# Side-chain requirements of a minibinder against a Streptomyces serine protease

The surface covered by the binder was made largely of loops, in which an exposed phenylalanine and a proline-containing stretch lay among basic side chains and accessible backbone groups. It belonged to a serine protease from Streptomyces, of which the sequence used may represent a single domain.

Target sequence: MLSHEDALAEARAFLDRTLTDGQYTIVLQPELTKEHAVAWAVRFDSQEHLDTGDMTRAPFTRVVIVPKDGAEPPYFPPSHLSVAELNARLAGPAGSAGPAPVASGT

Starting minibinder, 78 residues: QSLFEELIKRLKIKNKKDIKLLKRIYNKYEKKFKIEEVLKKAKNGEIEKEEYIEIIDRAKRSIFEDFEKEKKELKKNQ

Backbone model:
């Protein structure tokens, strides 16, 4: 399972390979990282926004979800999910020992 | 209001056709995310700062993506 430090490293690597256009200078905010049951929510911002306070300089997404078990790569929160829906998923369904989703029978 | 104006500024939109397009897309997502309600709650301290930031960021991303997609589709059909 990934520790806090592991999640920061995974988030940095993910951001470096995903946000490649050079528009933003990405700064991780480890003190704002939130631990969920199954993932770390690693927050970040742009130095440009932090220096100026100008919201037009901030990235459109400022959090990376890093799964703890490494079963999935880091990802940005899906735009179609509400915050409540995402947080419910990250808290684990009614306990992490709950039944698996319907098996994919093909 | 202020989120719509932020998007106009960020996208450097000046032409009336693009303003109308963005307004239509903004209104769609304002209803979906309850943007005005969320901003009011955040001002009143009724939701956590991180939660409000995340909601607003997602709304902005959705609006931007749809705006860019519709602009691209319009150019293809010219």
């Amino acid at each position: 399972m990934l520790s806090h430090e592991d999640a920061l490293a995974e988030a940095r690597a993910f951001l470096d390979r995903t946000l490649t256009d050079g528009q933003y200078t990405i700064v991780l905010q480890p003190e704002l990282t939130k631990e969920h049951a199954v993932a770390w929510a690693v927050r970040f911002d742009s130095q440009e926004h932090l220096d100026t306070g100008d919201m037009t300089r901030a990235p459109f997404t400022r959090v990376v979800i890093v799964p703890k078990d490494g079963a999935e790569p880091p990802y940005f929160p899906p735009s179609h999910l509400s915050v409540a829906e995402l947080n419910a998923r990250l808290a684990g369904p009614a306990g992490s020992a709950g039944p698996a989703p319907v098996a994919s029978g093909t | 209001q202020s989120l719509f104006e932020e998007l106009i500024k960020r996208l450097k939109i000046k032409n009336k056709k693009d303003i109308k397009l963005l307004k239509r897309i903004y209104n769609k997502y304002e209803k979906k995310f309850k943007i005005e309600e969320v901003l009011k709650k955040a001002k009143n301290g009724e939701i956590e700062k991180e939660e409000y930031i995340e909601i607003i960021d997602r709304a902005k991303r959705s609006i931007f993506e749809d705006f860019e997609k519709e602009k691209k589709e319009l150019k293809k059909n010219q």

Target residues are marked as such below, and all others belong to the binder. At the start, K9 and R10 of helix 1 lay against target T56. Helix 4 met target F60 through D57, K60, R61 and F64, and target V83 through E54, I55 and R58.

A script chose the edits and made each mutant from the incumbent, the best design up to that point. All structures were predicted, and every effect on binding was a computational judgement of the modelled interface rather than a measurement.

## Helix 1 and the contacts around target V83

Relative to the starting design, I53V with E54K was predicted to be detrimental to binding. I53 had only grazed target R43 and R62, while E54 had rested on target V83. The mutant could not be placed reliably on the target. Reversing a charge near the target's arginines may have introduced repulsion, although the edits were not tested separately. The starting design remained the incumbent.

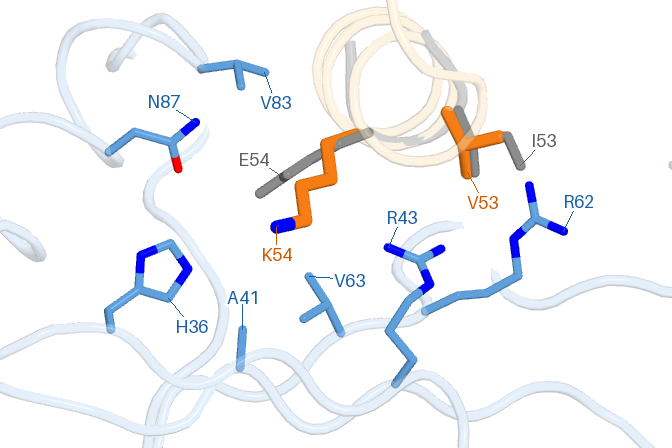
E54K and I53V laid onto the earlier design's pose near target R43, R62 and V83, with old side chains gray, new ones orange and target residues blue. Each close-up shows one of several predicted models, with close polar atoms joined by dashes; the description keeps to bonds found in a majority of the models.

Against the incumbent, R10K with I55D was predicted to make a better binder. K10 preserved the arginine's packing on target T56 and F60 and its hydrogen bonds to target Y24 and the backbone of target A58, while adding one to the backbone of target T56. D55 still lay against target V83 but also hydrogen-bonded to its backbone, which an isoleucine side chain cannot do. Elsewhere, L7 and L11 settled onto target F60 as D57 left it. The added backbone bonds plausibly contributed, and both edits were carried forward.

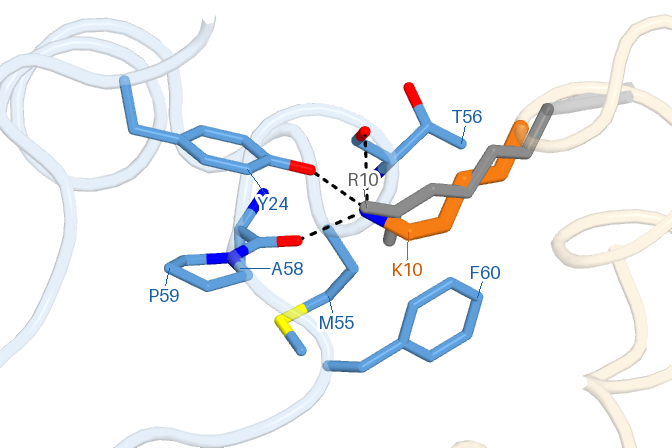
R10K beside target Y24, T56, A58 and F60.

The mutant carrying E6S and K10Y showed far poorer predicted binding and was discarded. E6 had leaned on target M55, and K10 had tied helix 1 to the adjoining target backbone. No dependable complex emerged to show the new contacts. A rigid, uncharged tyrosine ring probably could not reproduce the lysine's bonds, though shortening residue 6 may also have mattered.

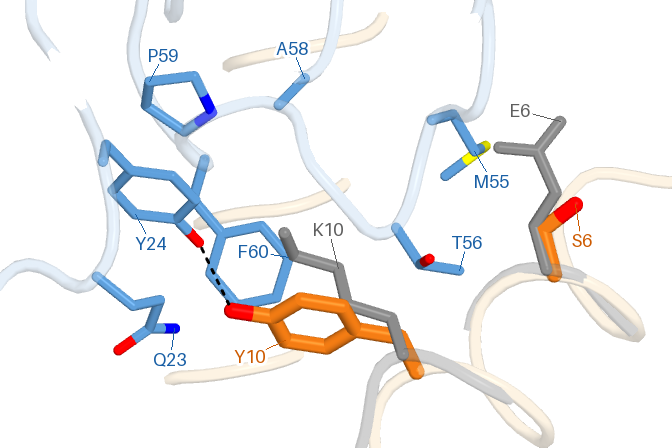
K10Y and E6S with target Y24, M55, T56 and F60.

With K10S, D55N and D57Q in place, binding was expected to be much weaker than for the incumbent. The binder's position became uncertain, so any explanation rested on the former contacts. Serine lacked the reach of K10 toward target T56 and A58, asparagine removed the charge facing the backbone of target V83, and glutamine could not form the salt bridge of D57 with target R62. None of these edits was retained.

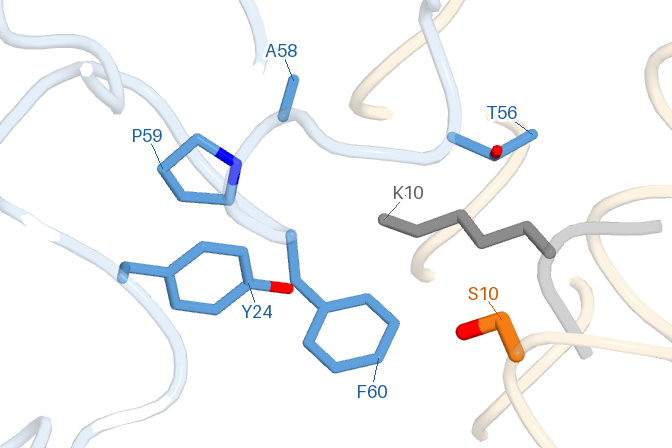
K10S near target Y24, T56, A58 and F60.

## Target F60 and the neighbouring loops

When K60D and R61N were modelled, the complex was destabilized, and the incumbent stood. R61 had packed against target F60 and S79 while hydrogen-bonding to target T61 and the backbone of target P77. The shorter N61 scarcely reached this surface, and D55 also lost its bond to target V83. Since D60 still touched target F60, loss of the arginine seemed the likelier cause.

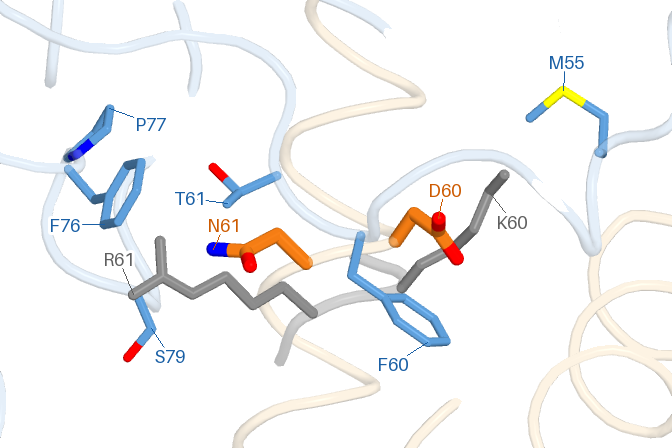
R61N and K60D facing target F60, T61, P77 and S79.

For R58Q, S62A and F64K together, the direction of predicted binding was upward. Q58 gave up the arginine's packing on target P77 and V83, but kept the backbone hydrogen bond to target L81 and added one to target P78. An amide suits exposed backbone because it can both donate and accept hydrogen bonds. A62 lost the serine's bond to target S79, while K64 lay on target F60 as the phenylalanine had. E54 also gained a salt bridge with target K34, although K10 lost its bonds to target Y24 and T56. The credit could not be divided, and all three edits passed into the incumbent.

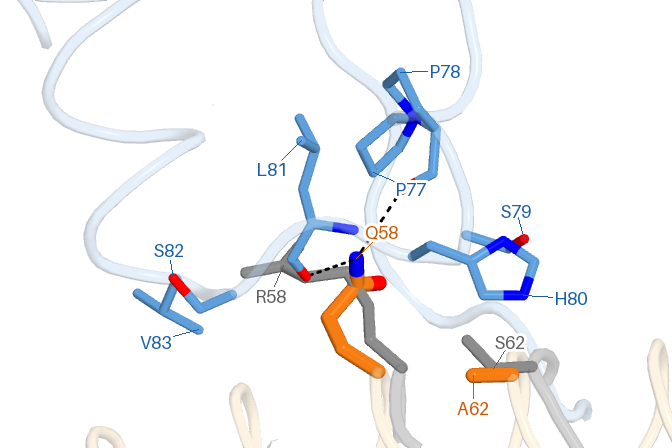
R58Q and S62A along target P77, P78, S79, H80 and L81.

Relative to this incumbent, E6Q, L7Y and E65D were judged likely to be highly detrimental to binding and were dropped. Q6 largely withdrew from target M55, but Y7 still packed against target F60, and D65 kept the glutamate's hydrogen bond to target S79. K10 even recovered its bonds to target Y24 and T56. These modest changes did not account for so large a decline.

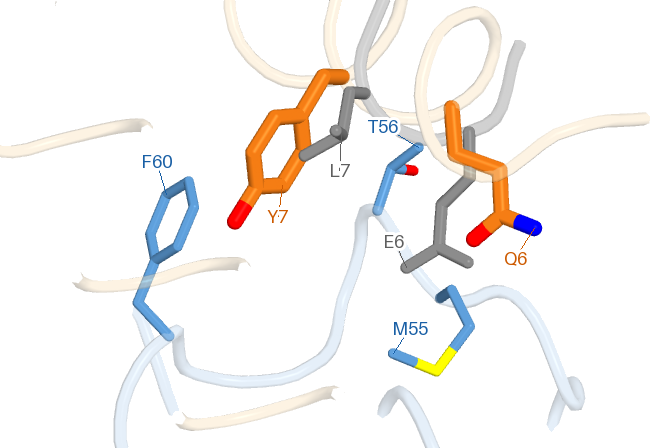
E6Q and L7Y next to target M55, T56 and F60.

K10P with R61E was predicted to leave a far poorer binder than the incumbent, which was kept. The mutant found no well-defined position on the target. Proline could not supply the bonds that K10 had made to the backbone of target M55 and A58, and it may have distorted helix 1. Glutamate, in turn, could not replace R61 as a hydrogen-bond donor toward the backbone of target P77.

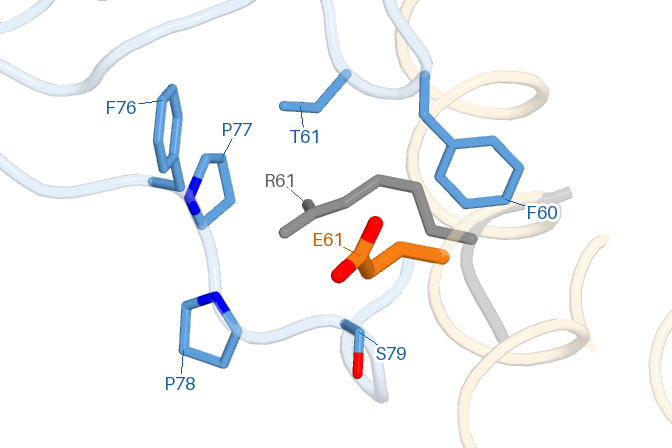
R61E among target F60, T61, P77 and S79.

The E6Y and D66S mutant showed poorer computed binding and was set aside. Y6 extended the glutamate's packing from target M55 onto target T56, while residue 66 had no persistent target contact in either form. The contacts offered no clear reason for the loss, though both edits removed negative charge.

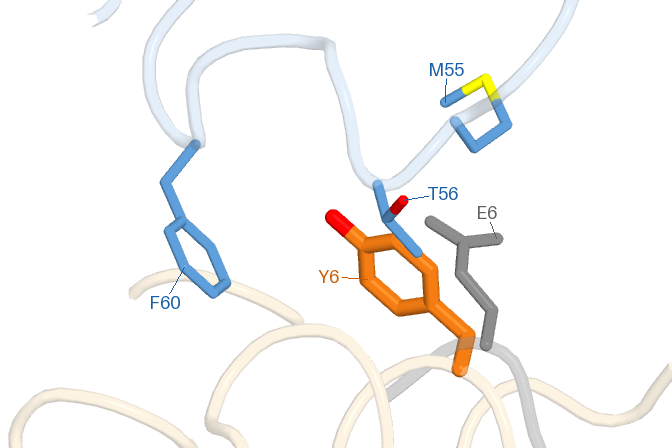
E6Y alongside target M55, T56 and F60.

## Helix 4 from the basic patch to target T61

With Y29F and D57W in place, modelled binding was much weaker than for the incumbent, and neither edit survived. Residue 29, in helix 2, made no lasting contact with the target before or after. D57 had formed salt bridges with target R43 and R62, whereas W57 merely lay against them, and K9 lost its contact with target T56. This suggested that the arginines were better served by an opposite charge than by aromatic bulk.

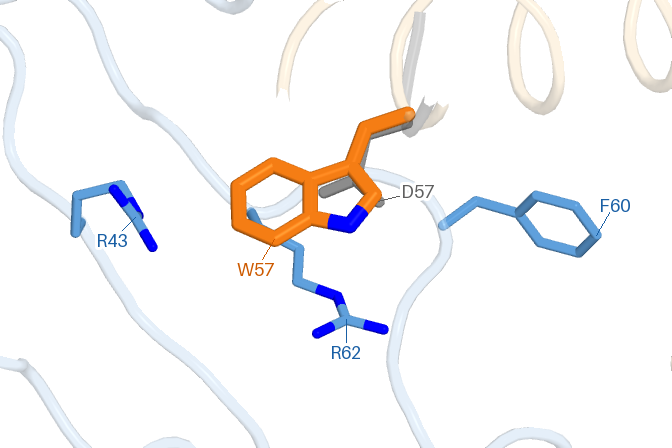
D57W opposite target R43, F60 and R62.

When L11Y, I53Y and K64M were modelled, the complex was greatly destabilized. Y53 packed against target R62, which the isoleucine had only brushed, and E54 switched its salt bridge from target K34 to target R43. Meanwhile, Y11 hardly reached target F60, and L7, K10 and residue 64 all lost their packing on it. Uncovering that ring was a plausible cause, and the incumbent was unchanged.

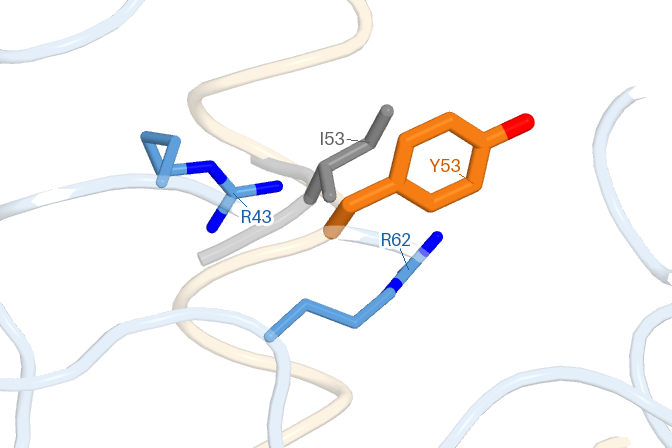
I53Y beside target R43 and R62.

For D55E with R61K, predicted binding moved downward, so neither edit was adopted. E55 still touched target V83 but no longer bonded to its backbone. K61 kept the backbone bond to target P77, yet lost the hydrogen bond to target T61 and the packing on target F60. Because both charges were conserved, the result pointed to geometry: the short reach of aspartate, the broad, flat guanidinium of arginine, or both.

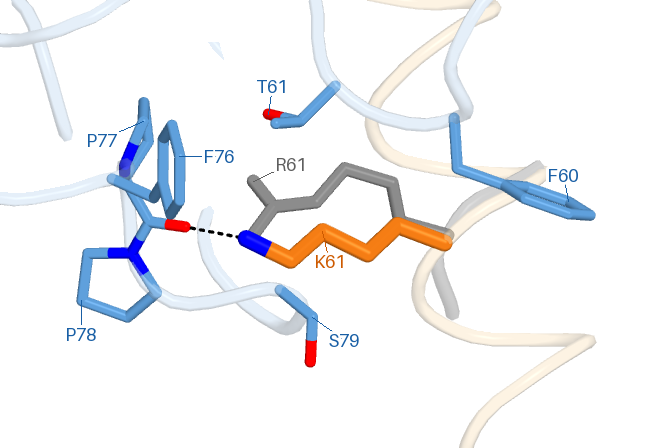
R61K with target F60, T61, P77 and S79.

E50Q with I53T was predicted to benefit binding relative to the incumbent. E50 had only skirted target L32 and K34, whereas Q50 packed against target L32 and hydrogen-bonded to its backbone. T53 remained as marginal to target R43 and R62 as the isoleucine had been, and R61 gained packing on target P77. The new contacts offered a possible explanation, but a contribution from threonine could not be excluded. Both edits were carried forward.

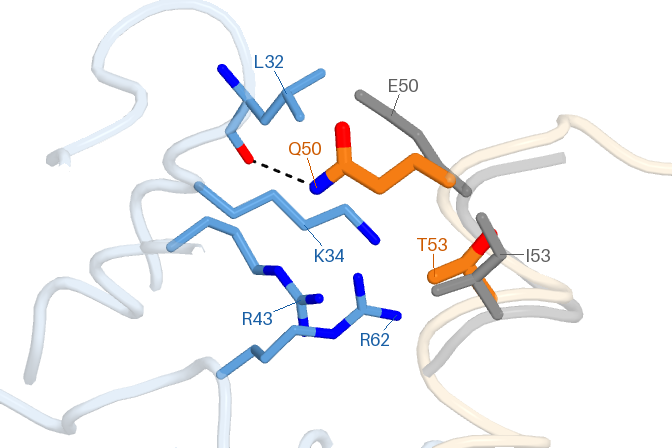
E50Q and I53T near target L32, K34, R43 and R62.

## The proline loop of the target and the scaffold behind the interface

Against the new incumbent, K60L with R61D was predicted to give a poorer binder and was not kept. L60 stayed on target F60 and removed a positive charge from the vicinity of target R62. D61, however, made only glancing contacts and lost the bonds to target T61 and P77. Any relief of repulsion was apparently outweighed by removal of the arginine.

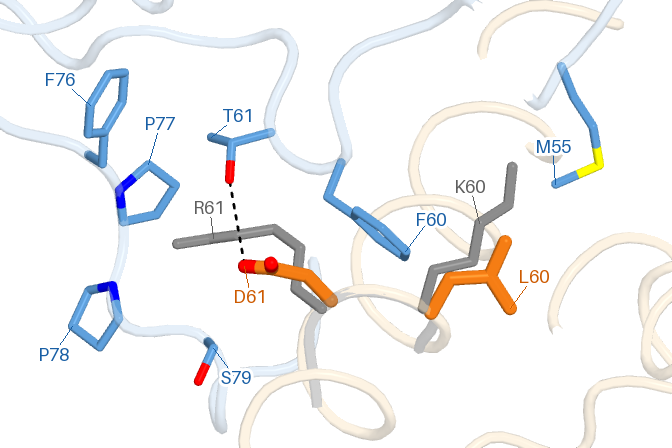
R61D and K60L facing target F60, T61, P77 and S79.

The mutant bearing Q58W and R61W showed far poorer predicted binding and was rejected. No trustworthy arrangement of the complex was obtained. Q58 and R61 had together hydrogen-bonded to the backbone of target P77, P78 and L81, and bulky indole rings probably could not reproduce that close polar fit.

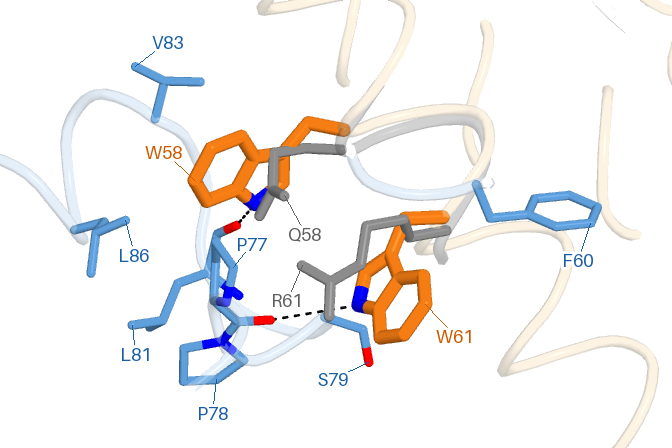
Q58W and R61W with target F60, P77, P78 and L81.

With A42L and A59I in place, binding was computed to be stronger than for the incumbent, and both edits were adopted. Neither position, in helices 3 and 4 respectively, touched the target consistently before or after. Indeed, the backbone bonds from K32 to target H80 and from Q50 to target L32 disappeared, as did the packing of R61 on target P77. The contacts therefore did not explain the gain, although larger hydrophobic side chains may have improved packing within the binder.

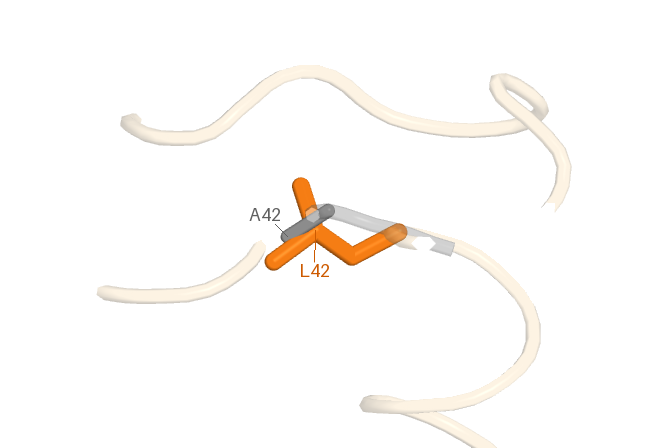
A42L, with no target residue near enough to be drawn.

When V38A and E54F were modelled, the stability of the complex was essentially unaffected, and the incumbent was retained. Residue 38 had no regular target contact in either form. F54 exchanged the glutamate's salt bridge with target K34 for packing on target V63, P77, S82, V83 and L86, while D57 lost its bridge to target R43. Hydrophobic gains may have roughly balanced electrostatic losses.

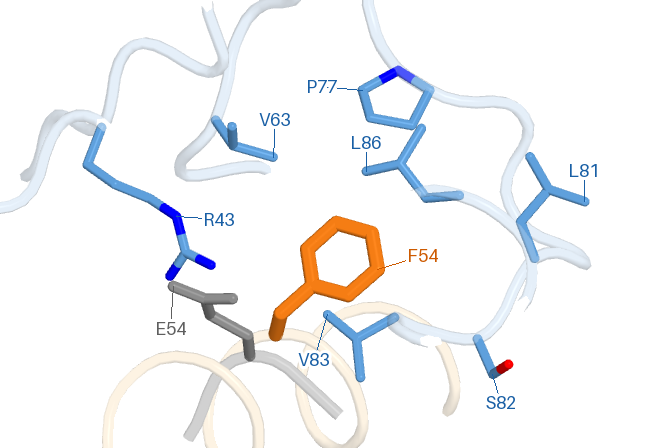
E54F among target R43, V63, P77, V83 and L86.

For N15S with E37K, predicted binding moved in neither direction to any real extent, and the edits were not taken up. Neither the loop position 15 nor position 37 in helix 3 engaged the target, before or after. R61 regained its packing on target P77 without evident benefit.

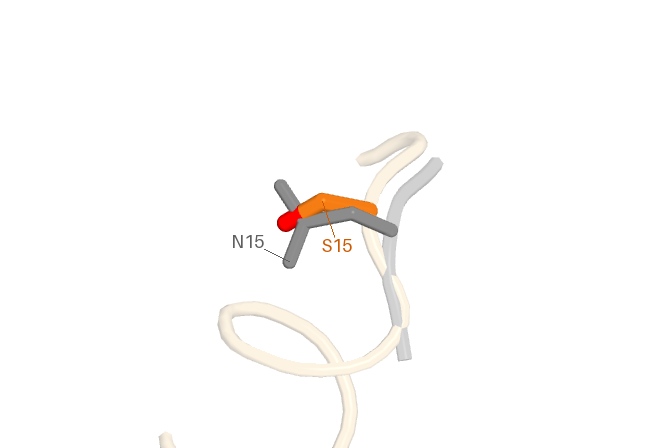
N15S, with no target residue within drawing distance.

Relative to the incumbent, E54D with Q58Y was expected to be strongly detrimental to binding and was discarded. D54 paired with target R43 in place of target K34. Y58 lay on target H80, L81 and S82 but lacked the glutamine's backbone bonds. R61 also lost its hydrogen bonds to target T61 and P77, and D55 its packing on target V83, suggesting that the edits had disturbed the seating of helix 4.

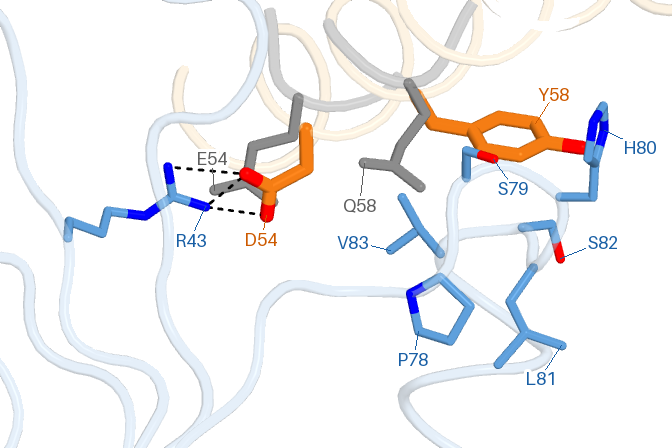
Q58Y and E54D beside target R43, P78, H80, L81 and V83.

## The interface as a whole

The best design was the incumbent established by A42L and A59I, which also carried R10K, E50Q, I53T, I55D, R58Q, S62A and F64K. It was predicted to bind far better than the starting design, and its interface was modelled with confidence.

Final sequence: QSLFEELIKKLKIKNKKDIKLLKRIYNKYEKKFKIEEVLKKLKNGEIEKQEYTEDIDQIKRAIKEDFEKEKKELKKNQ

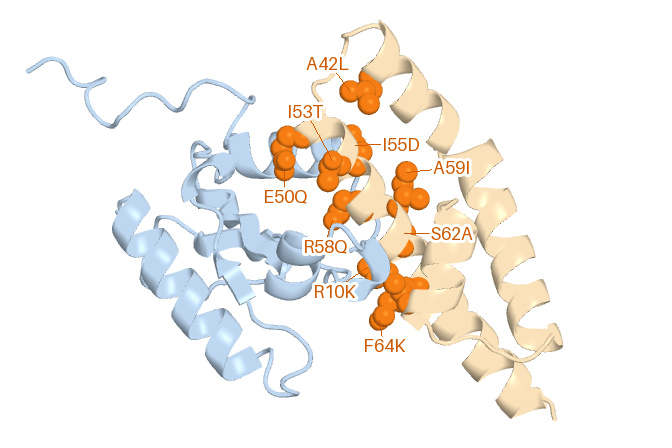
The whole final complex, with the target pale blue, the binder pale orange and side chains that differ from the start shown as orange spheres.

The predictions favored a polar helix 4 that bonded to the target's backbone: aspartate at 55 for target V83, glutamine at 58 for target P78 and L81, and arginine at 61 for target P77 and the side chain of target T61. They also favored an acid at 57 opposite target R43 and R62, whereas position 54 tolerated either glutamate or phenylalanine. Target F60 was best covered by L7, L11 and the long side chains of K10, K60, R61 and K64, with K10 also reaching the backbone of target A58. At the margins, E6 met target M55, Q50 met target L32, and E65 and D66 hydrogen-bonded to target H80. Larger aliphatic residues at 42 and 59 were favored as a pair.

Every mutant that replaced R61 or K10 fared worse in the predictions, as did those that removed the acid at 6 or 57, put an aromatic ring at 58 or uncovered target F60. Because these edits always came with others, each warning remained an inference. On balance, the predictions favored side chains of suitable length and hydrogen-bonding ability over added bulk at this interface.